# Mutating a nanobody against pyridoxamine 5'-phosphate oxidase

The target is pyridoxamine 5'-phosphate oxidase from Nocardia, possibly just one domain of it: MKKLSTISDTECRVLLRSVPVARIAYLEDGVPAIRPINFTVAGDRIVVWTVPGAHGSAVTGQTVAVQVDRIDPDSHSGWTVLITGPATAISDIDELVAAADIPRRPWVTTPHDQVIGIDIERISGLRLPPAP

The starting nanobody: QVQLVESGGGVVQAGGSLRLSCAASGSIANYNILAWYRQAPGNVRRLVAAIFSRTGETNYEDSVRGRFTISRDNAENTVSLQMNSLKPEDTAIYYCNVPRVIRALGRTIESWGQGTQVTVSS

Computed backbone of the complex, before any changes:
């Protein structure tokens, strides 16, 4: 009998850095929204350069959820990592870039968009076993 | 197309040491994370240690911190796990792993080696 198993905090933090794309869940005018994001990890923060289809101001000022995963559509196996924390605008981008393991930015930000930081207040993960 | 081959496993007395090595067919500089996992009988694979290629930063599970050291050698194209002060609970098959996104396909792809058995007798 296979069962879901939890992933340690240490492994969650490693897995976060193996995938450049996540989904952010937040409230947009009181209604739940989920959008894809490109991100990087800087210390205990997730850095998001743009949220496609939304302005950064729609995301900041609230607690958000970010899910990072890799799930094989054939075997259904893989893992998920869920992060919860407050989303705020980042004003010192040069300091964050210098301190972070930052991959490429596949989506171009405009000068008026805010870079968003999401503090990692909670982190948890599940390992998904393959289907029989 | 990346092949990972583990070596260095064996049988050792508690308190002893082993050094595992993982050879890769492609350049390890192309992978952002190199990791060792282990799987004890009847259990799922779990992370032991990871090293980030860009920064050299390392992460260790609490149960091995201070006893195990992950390192890489870009010239030899290997990643190693030095295991000291071994305990019977360290008995497992140890796997080398690269959890990496292949950007061109937009997918996360993992590569695993075949594993090397470590047995720690009391």
């Amino acid at each position: 009998m296979k069962k879901l198993s939890t992933i340690s905090d240490t492994e969650c933090r490693v897995l976060l850095r193996s995938v450049p794309v996540a989904r952010i869940a937040y409230l947009e005018d009181g209604v739940p929204a989920i959008r894809p994001i490109n991100f990087t990890v800087a210390g205990d923060r997730i850095v998001v350069w743009t949220v496609p289809g939304a302005h950064g101001s729609a995301v900041t000022g609230q607690t958000v959820a970010v899910q990072v995963d890799r799930i094989d559509p054939d075997s259904h196996s893989g893992w998920t990592v869920l992060i919860t924390g407050p989303a705020t605008a980042i004003s010192d981008i040069d300091e964050l870039v210098a301190a972070a393991d930052i991959p490429r930015r596949p989506w171009v930000t405009t000068p008026h968009d805010q870079v968003i930081g999401i503090d990692i207040e909670r982190i948890s993960g599940l390992r998904l076993p393959p289907a029989p | 197309q990346v092949q990972l081959v583990e070596s260095g496993g064996g049988v050792v007395q508690a308190g002893g040491s082993l050094r595992l090595s993982c050879a890769a067919s492609g350049s390890i500089a192309n992978y952002n994370i190199l990791a060792w996992y282990r799987q004890a009988p009847g259990n799922v694979r779990r992370l032991v240690a990871a090293i980030f290629s860009r920064t050299g930063e390392t992460n260790y599970e609490d149960s091995v911190r201070g006893r195990f050291t992950i390192s890489r050698d870009n010239a030899e194209n290997t990643v190693s796990l030095q295991m000291n002060s071994l305990k019977p609970e360290d008995t497992a098959i140890y796997y080398c792993n690269v959890p990496r996104v292949i950007r061109a396909l937009g997918r996360t792809i993992e590569s695993w080696g075949q594993g090397t058995q470590v047995t720690v007798s009391s």

Residues are numbered sequentially along each chain, without an antibody numbering scheme. The site centers on a target helix carrying Thr10, Glu11, Val14, Arg17 and Ser18. The nanobody's CDR1, CDR2 and framework lie against it, while CDR3 reaches the target's Ser18, Val19 and Arg70. Every structure and outcome here is a model's prediction, not a laboratory measurement.

Mutations are always in the nanobody. Each mutant is compared with the parent sequence, the best design up to that point.

## Ala50 to Ile, Thr108 to Tyr, Glu110 to Phe

Ala50 in CDR2 rests against the target's Val14. In CDR3, Thr108 and Glu110 both touch the target's Arg70, the glutamate through a salt bridge.

The mutant ranks far worse and is dropped. The model cannot place it with confidence, so there are no new contacts to read. Crowding at Val14 and loss of the salt bridge are both plausible causes.

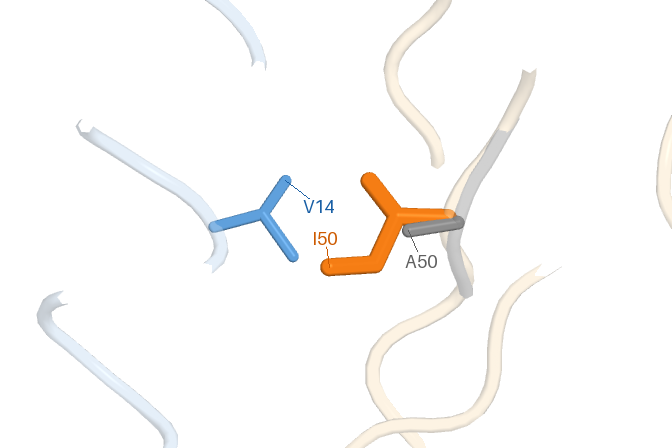
Ala50 to Ile beside the target's Val14, overlaid on the parent's pose, with the old side chain gray, the new one orange and the target blue. The close-ups each come from a single predicted structure, whose polar contacts are dashed; a bond that most other predictions lack is treated as absent in the text.

## Thr58 to Lys, Leu105 to Met, Arg107 to Tyr

Thr58 sits in CDR2 and the other two in CDR3. None keeps a steady contact with the target.

By the model, this mutant is more likely to bind, and it becomes the parent sequence. The new residues make no steady contacts either, and the nanobody's Arg54 stops packing against the target's Asp101. The contacts don't explain the gain.

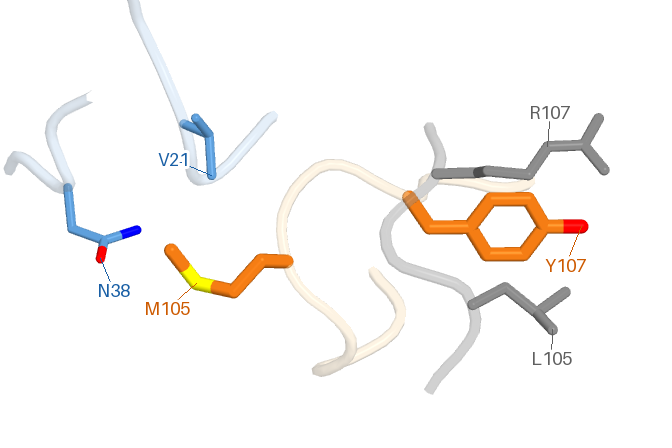
Leu105 to Met and Arg107 to Tyr near the target's Val21 and Asn38, with the old nanobody overlaid on the new pose.

## Ile33 to Asp, Ala50 to Asp, Glu57 to Arg

Ile33 in CDR1 lies across the target's Val14, Arg17 and Ser18. Ala50 also meets Val14, and Glu57 in CDR2 forms a salt bridge with Arg17.

The result ranks far worse, with no reliable pose, so the parent stays. Two carboxylates would be costly to bury near a valine, and an arginine at 57 would probably repel the target's Arg17.

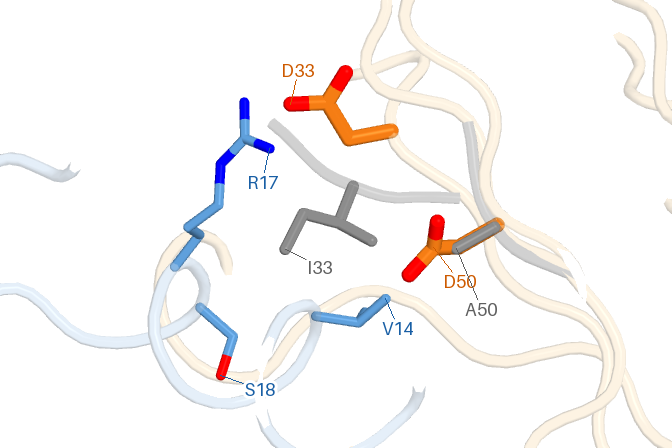
Ile33 to Asp and Ala50 to Asp, overlaid on the parent's pose, with the target's Val14, Arg17 and Ser18.

## Asn32 to Phe, Pro99 to Val

Asn32 in CDR1 began with a hydrogen bond to the backbone of the target's Arg17. Pro99 in CDR3 only grazes the target's Ser18.

This pair is far more likely to bind, by the model, and is carried forward. Val99 settles against Ser18, while Phe32 just brushes Arg17. The framework also shifts: Val44 and the Arg45 backbone engage the target's Arg127, and the Leu47 backbone replaces Tyr37 in hydrogen bonding to the target's Glu11. Glu110 packs less against the target's Arg70. Replacing a rigid proline may let the nanobody seat differently, though neither mutation is tested alone.

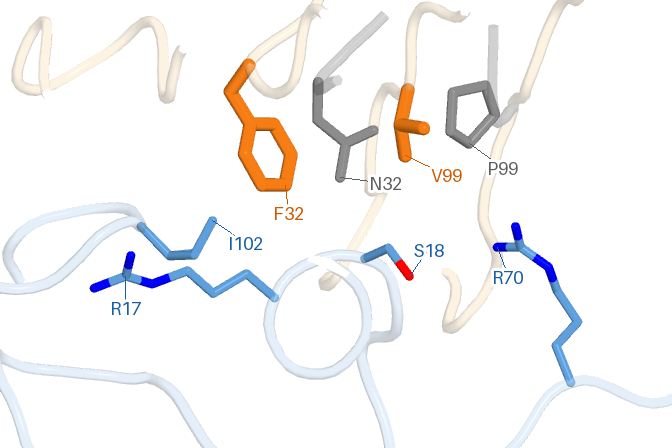
Asn32 to Phe and Pro99 to Val, with the target's Arg17, Ser18, Arg70 and Ile102.

## Phe32 to Asn, Leu34 to Met, Val101 to Ile

Phe32 has only its light touch on the target's Arg17, and Leu34 in CDR1 has no steady contact. Val101 in CDR3 sits against the target's Ser18 and Pro20.

The mutant ranks better and takes over as parent. Ile101 keeps both partners, perhaps filling the space more fully with its extra carbon. Asn32 and Met34 make no steady contacts, and the nanobody's Arg103 no longer packs against Pro20. Since Phe32 proves dispensable, Val99 looks the likelier source of the previous gain.

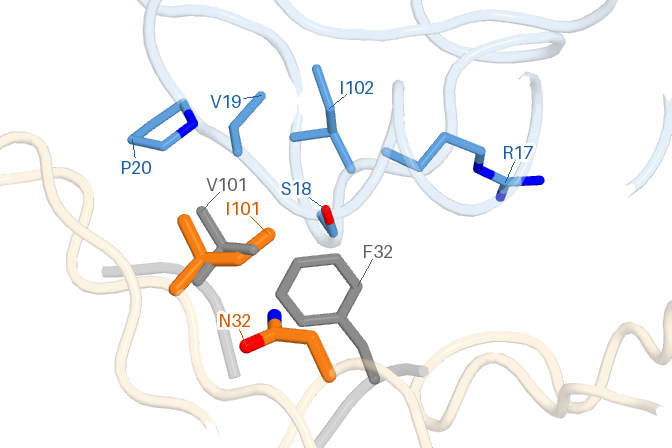
Val101 to Ile and Phe32 to Asn, with the target's Arg17 through Pro20 and Ile102.

## Ile101 to Met, Gly106 to Pro, Thr108 to Val

Ile101 contacts the target's Ser18 and Pro20. Further along CDR3, Gly106 skims the target's Pro20 and Val21, and Thr108 now hydrogen bonds to the Ser18 backbone.

The model finds this mutant less likely to bind, and the parent stands. Met101 trades Ser18 for the target's Val19, Pro106 meets Pro20, and Val108, lacking a hydroxyl, leans on the target's Arg70 instead. Giving up two contacts with Ser18 may be the cost.

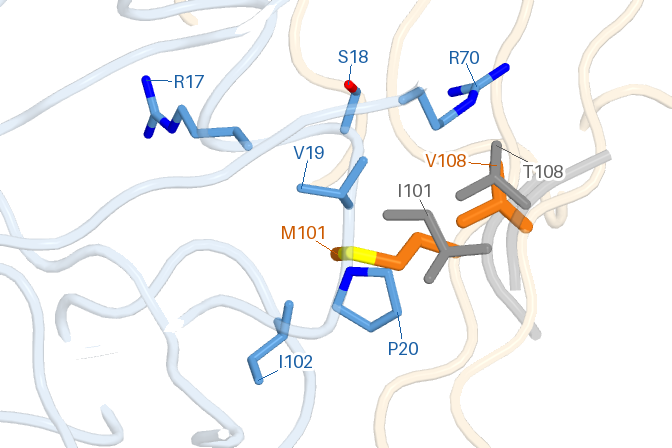
Ile101 to Met and Thr108 to Val, with the target's Arg17 through Pro20, Arg70 and Ile102.

## Ile101 to Leu, Thr108 to Val, Glu110 to Tyr

Ile101 and Thr108 both engage the target's Ser18, and Glu110 pairs with its Arg70.

This combination ranks worse and is set aside. Leu101 moves to the target's Val19 and Pro20, and Val108 hardly reaches Ser18. Tyr110 hydrogen bonds to the Ser18 backbone and lies against Arg70, but that apparently doesn't repay the lost salt bridge and the other changes.

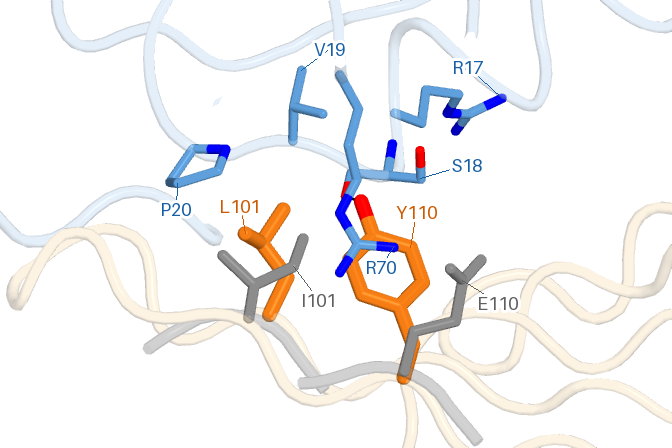
Ile101 to Leu and Glu110 to Tyr, with the target's Arg17 through Pro20 and Arg70.

## Thr55 to Ala, Ile101 to Ser, Gly106 to Tyr

Thr55 in CDR2 has no steady partner by now. Ile101 covers the target's Ser18 and Pro20, and Gly106 passes lightly over its Pro20 and Val21.

Binding is less likely, by the model, so nothing is kept. Tyr106 reaches the target's Val21 and hydrogen bonds to its Asn38, Arg103 regains Pro20, and Ala55 stays clear. Ser101, however, makes only faint contacts and is probably too small and polar to replace isoleucine.

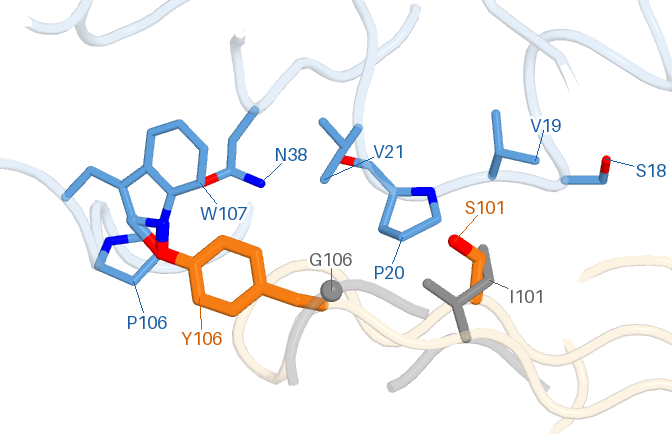
Ile101 to Ser and Gly106 to Tyr, with the target's Ser18 through Val21, Asn38, Pro106 and Trp107.

## Arg103 to Asn, Tyr107 to Pro

Arg103 in CDR3 hydrogen bonds to the backbone of the target's Phe39, while Tyr107 brushes the target's Pro20.

The pair ranks worse and is discarded. Asn103 only grazes Pro20, and Pro107 has no steady contact. The nanobody's Ala104 and Met105 pick up the target's Asn38, but its Val44 loses the target's Ser5. Asparagine may be too short to reach the Phe39 backbone.

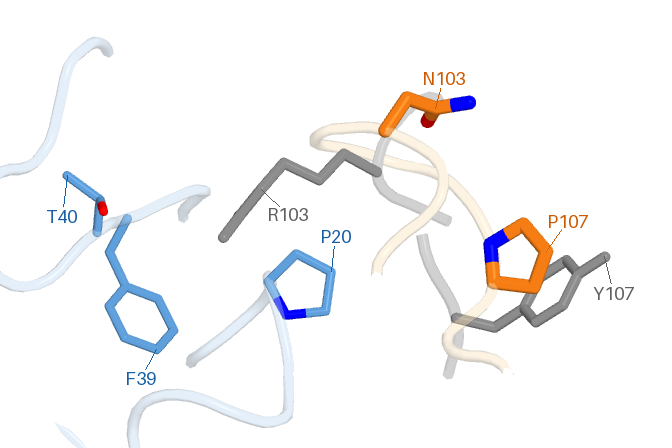
Arg103 to Asn and Tyr107 to Pro, with the target's Pro20, Phe39 and Thr40.

## Ala50 to Gly, Phe52 to His, Tyr107 to Phe

Ala50 and Phe52 in CDR2 share the target's Val14, and Phe52 also lies along its Arg17. Tyr107 lightly touches the target's Pro20.

By the model, this mutant is far less likely to bind, leaving the parent in place. Gly50 loses contact, His52 leaves Val14 to hydrogen bond with the target's Arg17 and Asp101, and Phe107 behaves like the tyrosine. Although the nanobody's Ile33 gains contact with Val14, the new polar bonds seem a poor exchange for two hydrophobic contacts.

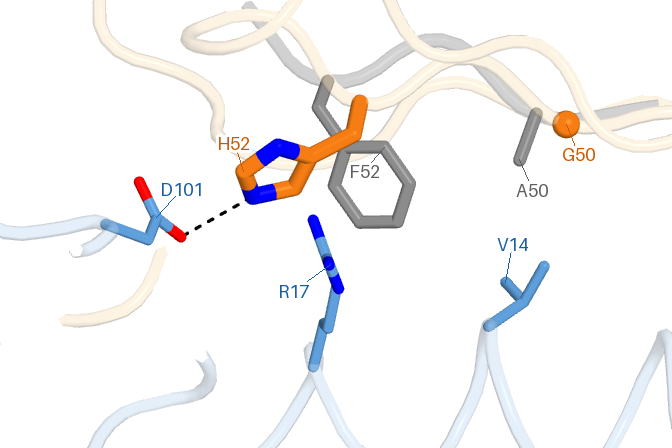
Phe52 to His and Ala50 to Gly, with the target's Val14, Arg17 and Asp101.

## Ile33 to Asp, Val99 to Gln

Ile33 rests on the target's Arg17 and Ser18, and Val99 on Ser18.

The mutant ranks far worse and goes no further. Asp33 barely reaches Arg17 and forms no salt bridge, while Gln99 just skims the target's Ser18 and Arg70. The nanobody's Arg46 also ends up near the like-charged Arg127 of the target. This stretch of helix seems to prefer close nonpolar packing despite its polar side chains.

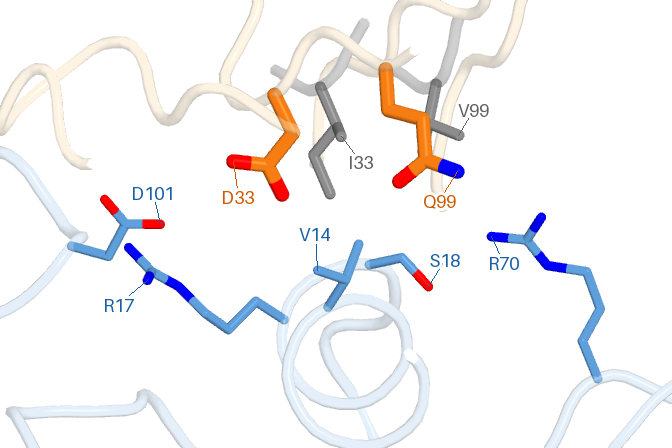
Ile33 to Asp and Val99 to Gln, with the target's Val14, Arg17, Ser18, Arg70 and Asp101.

## Ile101 to Lys, Arg103 to Ala, Gly106 to Ile

In the parent, Ile101 meets the target's Ser18 and Pro20, Arg103 holds its Phe39 backbone, and Gly106 grazes its Pro20 and Val21.

The model rates this one less likely to bind, and it is not kept. Lys101 stretches along target residues 17 to 20 and hydrogen bonds to the Arg17 backbone, and Ile106 contacts Val21. Ala103 cannot bond to Phe39, a loss that may outweigh those additions.

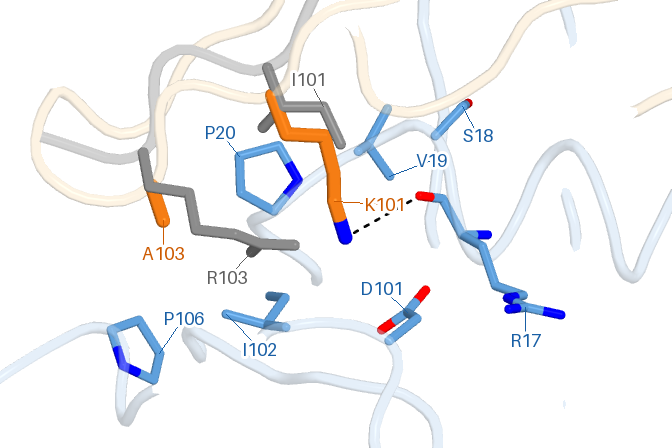
Ile101 to Lys and Arg103 to Ala, with the target's Arg17 through Pro20, Asp101, Ile102 and Pro106.

## Arg54 to Leu, Ile101 to Arg

Arg54 in CDR2 now only brushes the target's Asp101 and Ile102. The nanobody's Ile101 sits on the target's Ser18 and Pro20.

This mutant ranks worse, so the parent remains. Leu54 lies against the target's Asp101. Arg101 forms a salt bridge with that same aspartate, hydrogen bonds to the target's Arg17 backbone and touches its residues 18 to 20. The contacts don't account for the drop, though pinning down a long, charged side chain can be costly.

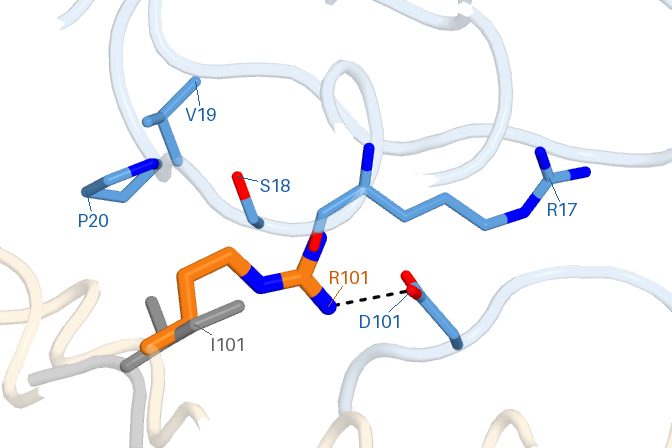
Ile101 to Arg, with the target's Arg17 through Pro20 and Asp101.

## Ile101 to Tyr, Arg103 to Thr

These two CDR3 residues supply packing against the target's Ser18 and Pro20 and the hydrogen bond to its Phe39 backbone, respectively.

The mutant is far less likely to bind, by the model, and is dropped. Tyr101 keeps both contacts and adds the target's Ile102, but Thr103 only skims the target's Pro20 and Asn38. The lost hydrogen bond and a bulky ring may both contribute.

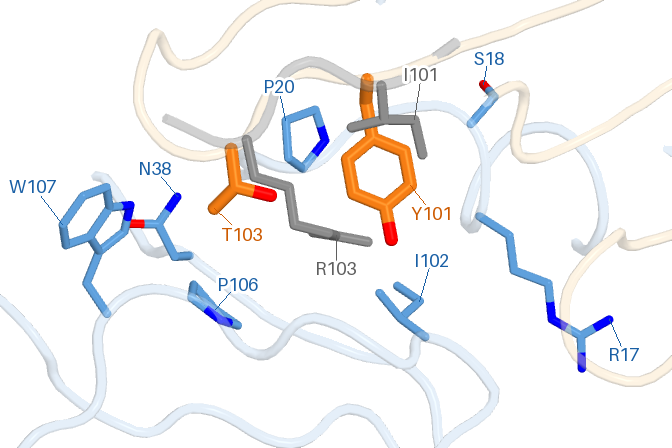
Ile101 to Tyr and Arg103 to Thr, with the target's Arg17, Ser18, Pro20, Asn38, Ile102, Pro106 and Trp107.

## Val99 to Ile, Ile101 to Trp

Both residues press against the target's Ser18, and Ile101 also reaches its Pro20.

Enlarging the two ranks far worse, and the parent holds. Ile99 retains Ser18, while Trp101 shifts to the target's Val19 and Pro20. Arg103, though unchanged, loses its bond to the target's Phe39, suggesting that the added bulk displaces CDR3.

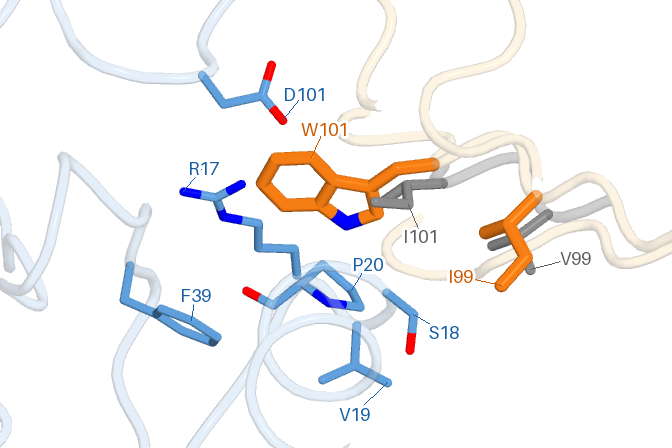
Ile101 to Trp and Val99 to Ile, with the target's Arg17 through Pro20, Phe39 and Asp101.

## Ile102 to Leu, Gly106 to Leu, Tyr107 to Arg

The nanobody's Ile102 has no steady contact. Gly106 and Tyr107 lightly touch the target's Pro20, and Gly106 its Val21 too.

This mutant ranks about the same, and the parent is retained. Leu106 gains firmer contact with Val21, Leu102 stays clear, and Arg107 grazes Pro20 as the tyrosine did. These peripheral positions appear to tolerate some change.

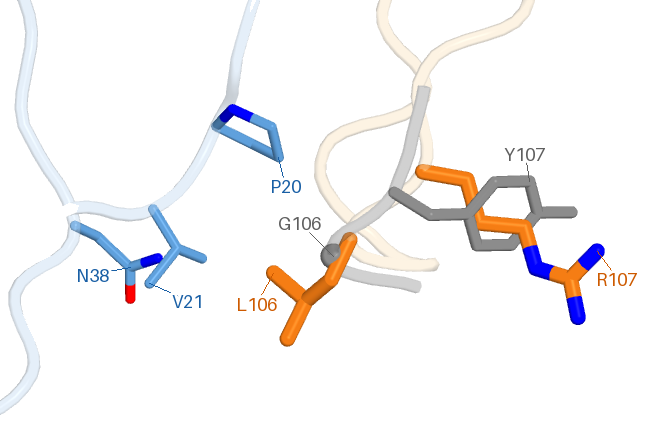
Gly106 to Leu and Tyr107 to Arg, with the target's Pro20, Val21 and Asn38.

## The final design

The best design overall is the mutant that introduced Ile101: QVQLVESGGGVVQAGGSLRLSCAASGSIANYNIMAWYRQAPGNVRRLVAAIFSRTGEKNYEDSVRGRFTISRDNAENTVSLQMNSLKPEDTAIYYCNVVRIIRAMGYTIESWGQGTQVTVSS

It differs from the start by Met34, Lys58, Val99, Ile101, Met105 and Tyr107. It ranks far better than the starting nanobody, and its predicted interface is confident.

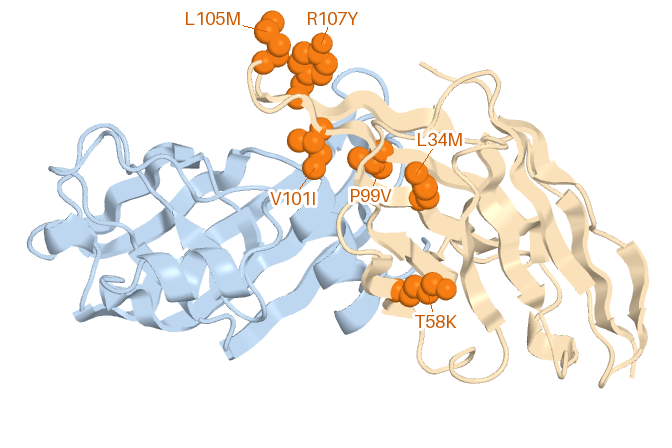
The whole final complex, with the target pale blue, the nanobody pale orange and the side chains that differ from the start as orange spheres.

## What this target wants

The predictions favor nonpolar cover for the target's helix: Leu47, a small Ala50 and an aromatic Phe52 around its Val14, with Ile33 over its Arg17 and Ser18. In CDR3, they favor compact, beta-branched residues, with Val99 on the target's Ser18 and Ile101 across its Ser18 and Pro20.

Polar contacts surround that core. The nanobody's Glu57 and Glu110 pair with the target's Arg17 and Arg70, while its Arg103 and Thr108 hydrogen bond to the target backbone at Phe39 and Ser18. The framework adds hydrogen bonds to the target's Thr6, Ser8, Glu11 and Arg127.

Because mutations came in groups, the warnings are inferences. The predictions argue against aspartate at nanobody position 33, replacing Ala50, shortening Arg103, removing the hydroxyl of Thr108 or giving up either salt bridge. Every mutant that replaced Ile101 ranked worse, and far worse when it carried an aromatic ring there. Above all, the model favors keeping this close packing and these polar anchors over simply adding contacts.